# Side-chain swaps in a nanobody modelled against a DUF5666 protein

Target, a DUF5666 domain-containing protein from an Acidobacteriota bacterium (possibly a single domain): MLLPAVAAAHGGMREIRGTIQKVDTDSVIVKRVDGNIEAVQLTPSTTYKVGNAAGSRRDLRAGSRVVVHFGRDGKALEIHLPPRK

Starting nanobody: QVQLVESGGGLVQAGGSLRLSCAASGSTSSIYLTGWYRQAPGKERELVAAIDYGDGARYYADSVKGRFTISRDNAKNTVYLQMNSLKPEDTAVYYCAARIRSTSRFYWGQGTQVTVSS

This is the structural model for those sequences.
């Protein structure tokens, strides 16, 4: 599993960068900047940031830029979103 | 609880077409997303197409958009990948994967080989 961007200080865990295509109950479809798509799995332990502030799953929006940091289980560990509007 | 069986792979000349099938059995009513992945030797597995069961929306990687079509036949519990204008770089093992709502588990099929000769 290779990361398209600089790995976070989480032991070299994978991250992807792209645009949200669809938000489902426990997943999000992301179009990566390289044109590939990912079906990202969300968990109750997934954390969210909106800009520099803490966020939640309710901040996920189709059309938004996103950075997803994956855990070792291949599920979303932390999701970064740009500041709203 | 969900079993997926792919079929329809084979050898085809460049420019040709294939239709892959992903037949689901078991607790299929809980599936909310099915995707087609592919993996060529020496490359990472990539999602090429997905279909959302809620609104029927379909998503494609740029490398296959316009050439591949994902579709679903709910009565047969089957998801298809129609692959047109095939290129040698489409050569890979193709897998279907389904995510179920109750556990958010991702179930995988065993894969079917697609080989596109130039």
């Amino acid at each position: 599993m290779l990361l398209p961007a600089v790995a976070a200080a989480h032991g070299g865990m994978r991250e992807i960068r792209g645009t949200i295509q669809k938000v489902d109950t426990d997943s999000v479809i992301v179009k990566r900047v390289d044109g590939n798509i990912e079906a990202v799995q969300l968990t109750p332990s997934t954390t969210y940031k909106v800009g520099n502030a803490a966020g939640s799953r309710r901040d996920l929006r189709a059309g938004s830029r996103v950075v997803v940091h994956f855990g070792r289980d291949g599920k979303a560990l932390e999701i970064h979103l740009p500041p709203r509007k | 609880q969900v079993q997926l069986v792919e079929s329809g792979g084979g050898l085809v000349q460049a420019g040709g077409s294939l239709r892959l099938s992903c037949a689901a059995s078991g607790s299929t009513s809980s599936i909310y997303l099915t995707g087609w992945y592919r993996q060529a030797p020496g490359k990472e597995r990539e999602l090429v197409a997905a279909i959302d069961y809620g609104d029927g929306a379909r998503y494609y990687a740029d490398s296959v958009k316009g050439r591949f079509t994902i579709s679903r036949d709910n009565a047969k519990n089957t998801v298809y990948l129609q692959m047109n204008s095939l290129k040698p770089e489409d050569t890979a093992v193709y897998y279907c994967a389904a995510r179920i709502r109750s556990t958010s588990r991702f179930y995988w099929g065993q894969g079917t080989q697609v080989t596109v000769s130039s």

The site lay mostly on target strands spanning Gln21 to Gln41, with Asp26 in a loop. Numbering is sequential along each chain, and residues belong to the nanobody unless assigned to the target. Nothing was made or assayed: all structures and outcomes were computed. Each step was compared with the working design, the best up to that point.

## CDR1 and CDR2

The first step put serine in place of Tyr32, which packed against target Asp26 and hydrogen-bonded to it. The variant scored below the starting design and could not be placed reliably. Serine probably lacked the reach and surface of the ring.

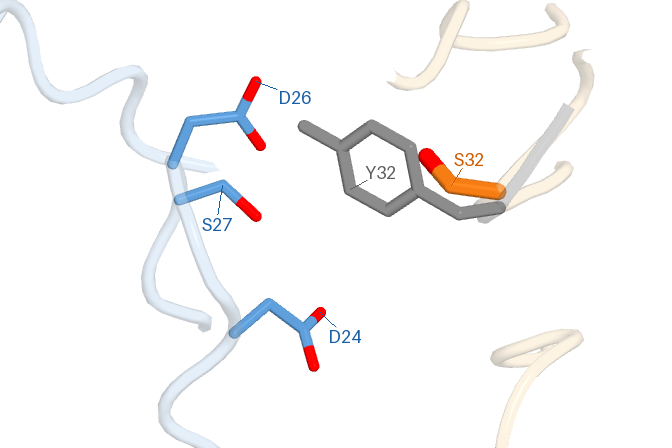
Serine in place of Tyr32 near target Asp24, Asp26 and Ser27, with the old side chain gray, the new one orange and target residues blue. Throughout, dashed lines are the polar contacts of just the one model drawn; the text counts only contacts that most of the models share.

Next came glutamate in place of Asp52, which formed a salt bridge with target Lys22 but also lay near target Asp24. Predicted binding was far worse, with no dependable pose. The longer acid may have fitted the bridge poorly or aggravated the repulsion.

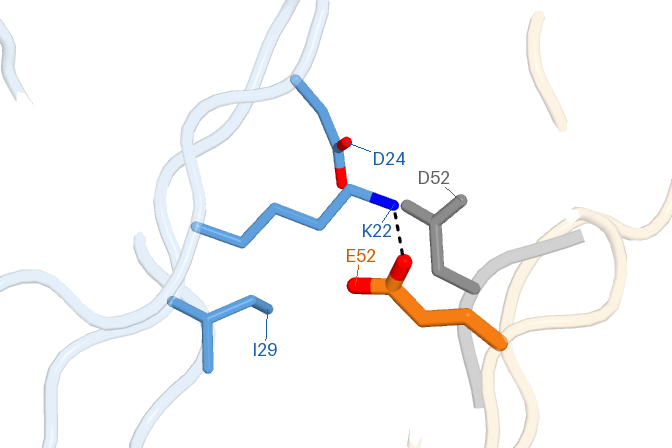
Glutamate in place of Asp52, with target Lys22, Asp24 and Ile29.

Phenylalanine was tried in place of Leu33, which rested against target Ile29. This swap was expected to hurt. The binding position became uncertain, perhaps because the rigid ring did not fit leucine's space.

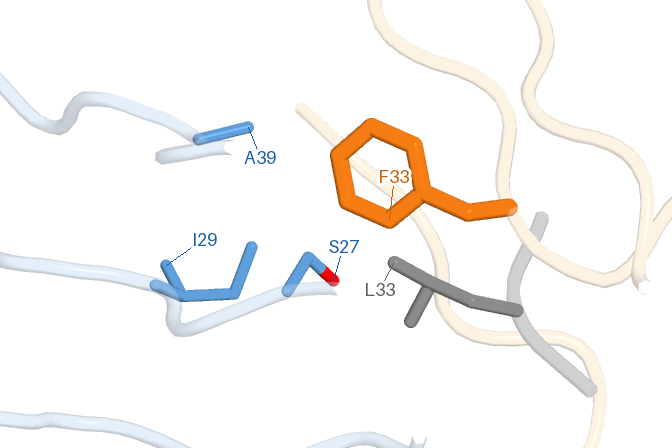
Phenylalanine in place of Leu33, with target Ser27, Ile29 and Ala39.

Arginine in place of Tyr59 removed a ring that lay across target Gln21, Lys22 and Ile29. The modelled interface deteriorated sharply, leaving no credible pose. Lost aromatic packing and a positive charge near target Lys22 were both plausible causes.

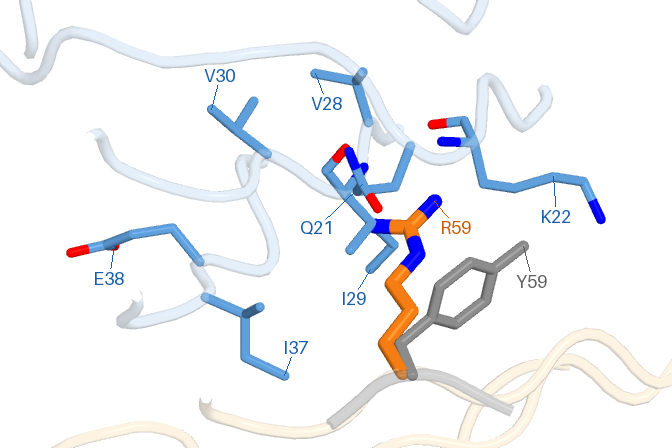
Arginine in place of Tyr59, overlaid on the earlier pose, with target Gln21, Lys22, Ile29 and neighbours.

Histidine in place of the same Tyr59 was paired with proline in place of CDR3's Ser104, which hydrogen-bonded to target Asp26 and, through backbone, to target Gln41. The pair scored far below the working design and yielded no reliable complex. Histidine offers a smaller ring and proline lacks both hydroxyl and backbone NH, so either could have been responsible.

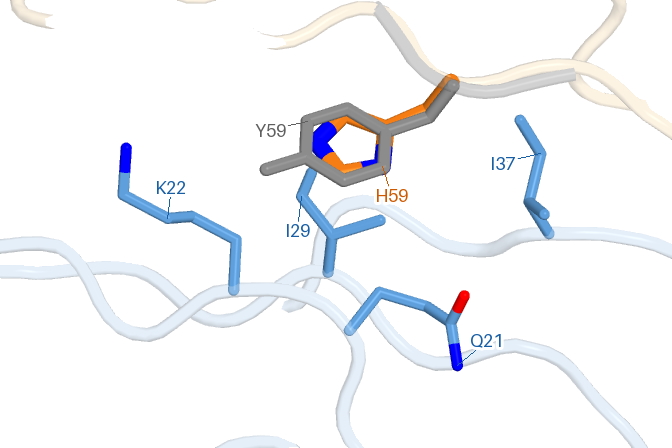
Histidine in place of Tyr59, overlaid on the earlier pose, with target Gln21, Lys22, Ile29 and Ile37.

## CDR3 and the surface around target Gln41

The next step put methionine in place of Arg99, which hydrogen-bonded to the backbone of target Ala39 and leaned on target Gln41. Predicted binding was far better, and the variant became the working design. Met99 packed against target Ser27 and Gln41, Phe106 also reached target Gln41, and Tyr32 moved its hydrogen bond from target Asp26 to Ser27. A flexible, uncharged side chain probably filled this space without the cost of burying a charge.

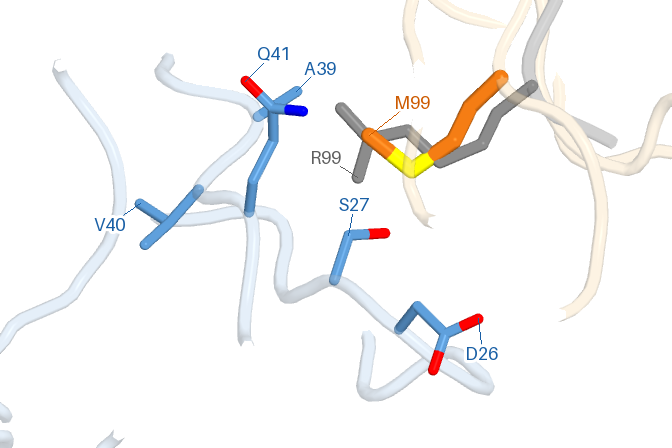
Methionine in place of Arg99, with target Ser27, Ala39, Gln41 and neighbours.

Alanine in place of that Met99 came with glycine in place of Asp55, a salt-bridge partner of target Lys22. Together they were expected to hurt badly, and no trustworthy pose emerged. Packing and a charge pair were removed at once, so their contributions could not be separated.

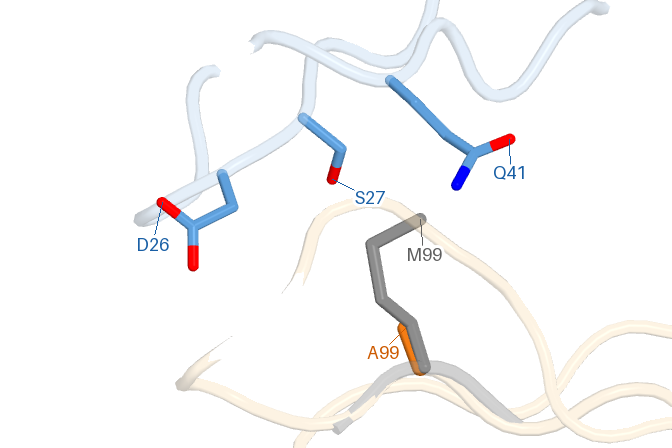
Alanine in place of Met99, overlaid on the earlier pose, with target Asp26, Ser27 and Gln41.

Glycine in place of Ser102 and aspartate in place of Arg105 altered residues that only grazed target Asp26 and Gln41, respectively. The modelled interface improved, and both swaps were kept. Gly102 made a backbone hydrogen bond to target Asp26, and Asp105 a salt bridge with target Lys75. Ser104 gave up its bond to target Asp26 to pack against and hydrogen-bond with target Lys75. Glycine's flexibility or the removal of a positive charge near that lysine may have helped.

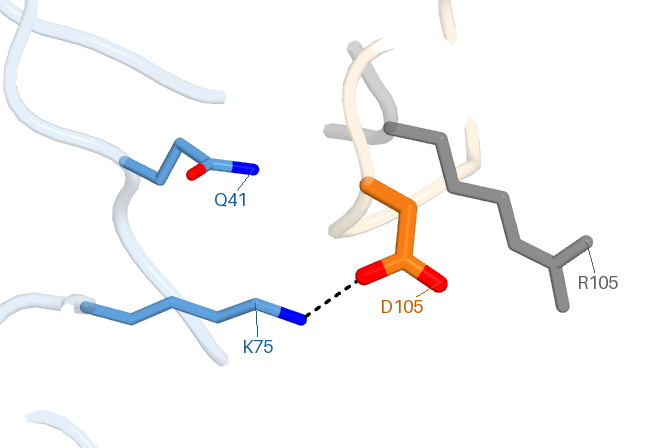
Aspartate in place of Arg105, with target Gln41 and Lys75.

Asparagine in place of Asp105 then neutralized the partner of target Lys75. The variant scored about level with the working design, which retained aspartate. Asn105 hydrogen-bonded to the lysine, although Ser104 lost its own bond there. The salt bridge itself therefore seemed dispensable.

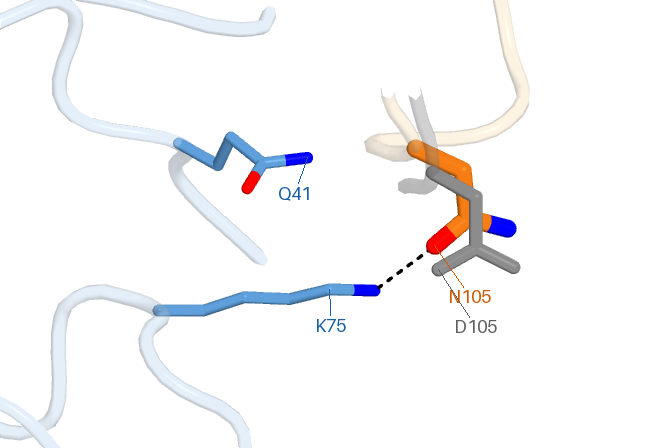
Asparagine in place of Asp105, with target Gln41 and Lys75.

## Around target Asp24 and Ile29

Isoleucine was substituted in place of Leu33, still packed against target Ile29. It was predicted to bind worse. Ile33 merely brushed target Asp24, Ser27 and Ile29. Given the phenylalanine result, shape appeared to matter here beyond hydrophobicity.

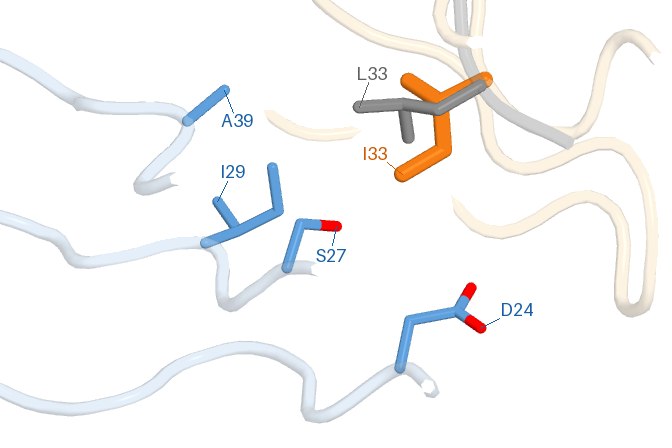
Isoleucine in place of Leu33, with target Asp24, Ser27, Ile29 and Ala39.

Tyrosine in place of Asp52 removed both a salt bridge with target Lys22 and a like charge beside target Asp24. This scored above the working design and was carried forward. Tyr52 covered target Lys22, Asp24 and Ile29 and hydrogen-bonded to target Ser27. Arg101 gained a salt bridge with target Asp24, and Tyr32 and Met99 gained packing, while Leu33 lost its hold on target Ile29. The neutral ring probably added surface while relieving repulsion.

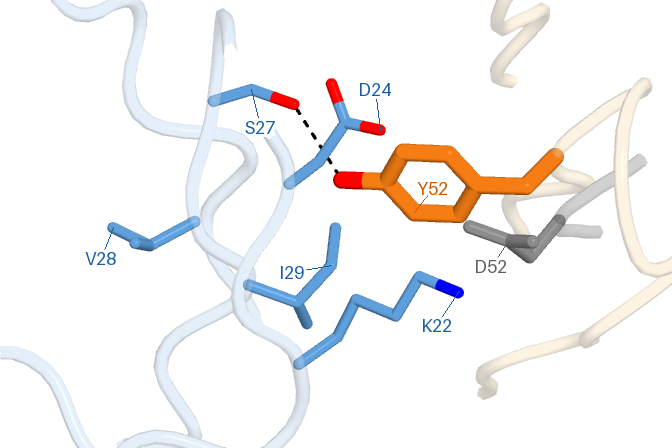
Tyrosine in place of Asp52, with target Lys22, Asp24, Ser27, Val28 and Ile29.

Another step put phenylalanine in place of both Leu33, now only skimming target Ser27 and Ala39, and Arg101, which bridged target Asp24 and Asp26. The modelled interface deteriorated greatly, with no convincing pose. Phenylalanine cannot pair with acids, but it had also scored poorly at position 33 alone, so the cause was unresolved.

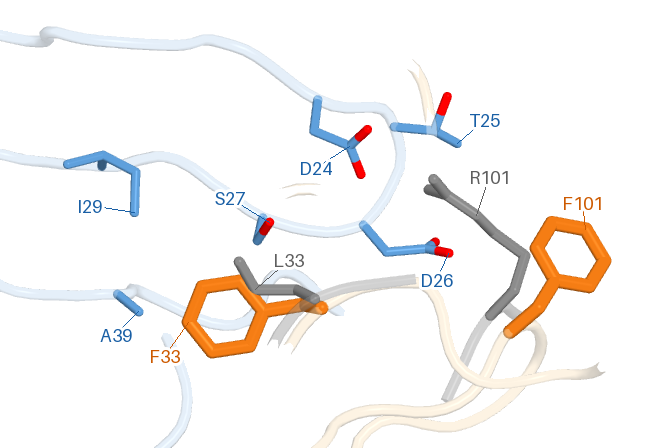
Phenylalanine in place of Arg101 and Leu33, overlaid on the earlier pose, with target Asp24, Asp26, Ile29 and neighbours.

## CDR3 and its neighbouring loops

Glycine in place of Phe106 deleted a ring that rested on target Gln41. Predicted binding was essentially unchanged, and phenylalanine stayed. Gly106 made no lasting contact, suggesting that this packing contributed little.

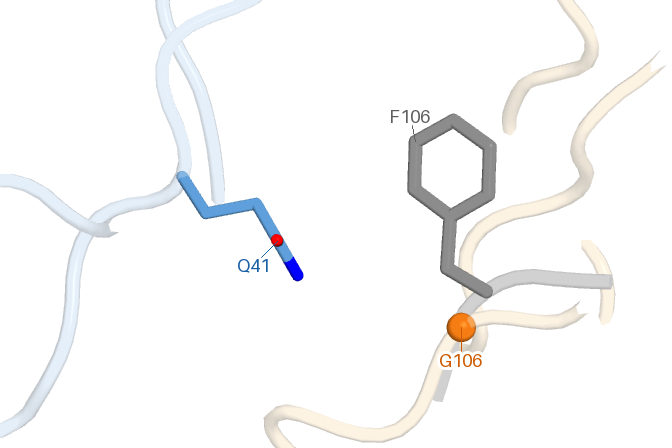
Glycine in place of Phe106, with target Gln41.

Asparagine was tried in place of Tyr52, whose contacts spanned target Lys22, Asp24, Ser27 and Ile29. It scored far below the working design. Asn52 hydrogen-bonded to target Asp24, but the packing disappeared, as did both salt bridges of Arg101. Neutrality alone was apparently insufficient, and the ring may also have helped position the arginine.

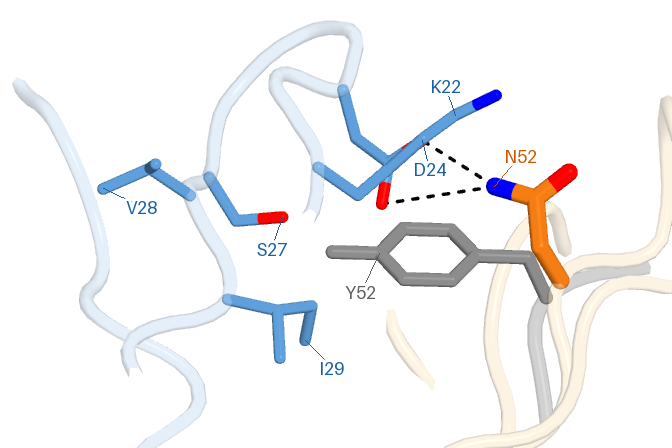
Asparagine in place of Tyr52, with target Lys22, Asp24, Ser27, Val28 and Ile29.

Asparagine in place of Arg101 changed only the partner of target Asp24 and Asp26. The variant was predicted to bind far worse and had no well-defined pose. This isolated swap suggested that the acidic pair needed arginine's charge, reach or both.

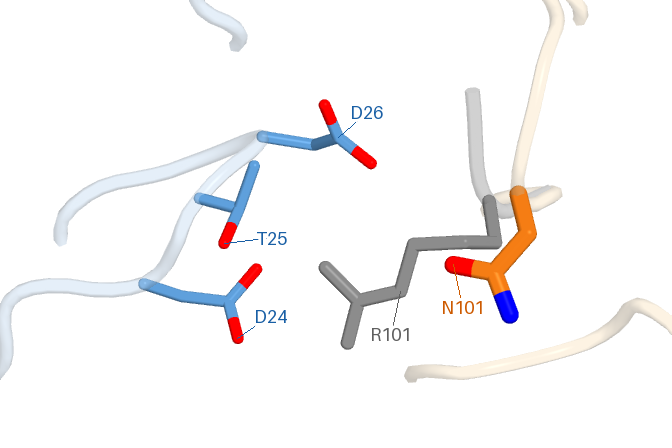
Asparagine in place of Arg101, overlaid on the earlier pose, with target Asp24, Thr25 and Asp26.

Glutamine in place of that same Arg101 was combined with threonine in place of Tyr32, which packed against target Asp24, Asp26 and Ser27 and hydrogen-bonded to the serine. The combination was expected to hurt severely. The nanobody shifted, and neither new residue kept a stable target contact. This agreed with earlier losses at both positions, without isolating either swap.

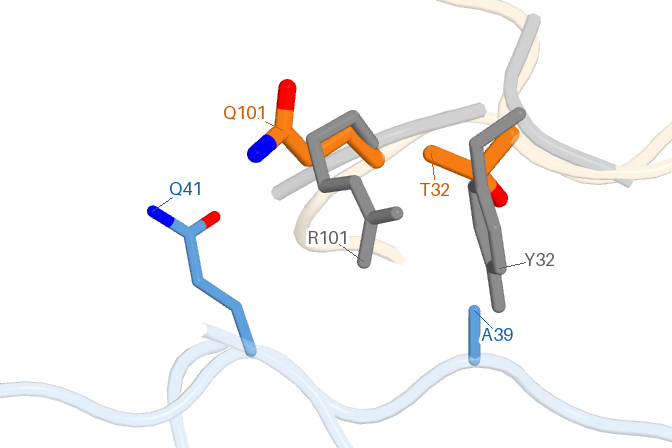
Threonine in place of Tyr32 and glutamine in place of Arg101, with the old binder overlaid on the new pose near target Ala39 and Gln41.

## The resulting interface

The best design carried Tyr52, Met99, Gly102 and Asp105. It scored far above the start, with a confidently predicted interface.

Final nanobody: QVQLVESGGGLVQAGGSLRLSCAASGSTSSIYLTGWYRQAPGKERELVAAIYYGDGARYYADSVKGRFTISRDNAKNTVYLQMNSLKPEDTAVYYCAAMIRGTSDFYWGQGTQVTVSS

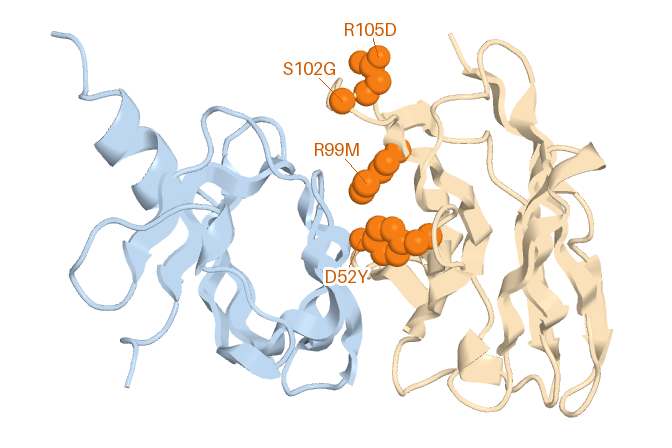
The final complex, with the target pale blue, the binder pale orange and side chains that differ from the start as orange spheres.

The predictions favored tyrosines at binder positions 32, 52 and 59, covering the target surface from Gln21 to Ile29, and arginine at 101 facing target Asp24 and Asp26. Position 99 did better with methionine than arginine beside target Ala39 and Gln41, and position 33 preferred leucine. Gly102 and Asp105 helped as a pair, while asparagine at 105 and glycine at 106 were tolerated.

Asp55 paired with target Lys22, framework Leu47 packed against target Ile37 to Ala39, and framework Asp62 bridged target Lys31, but none was changed alone. The predictions argued against small replacements for the tyrosines, an acid at 52, arginine at 59 or 99, phenylalanine or isoleucine at 33, and loss of the arginine at 101.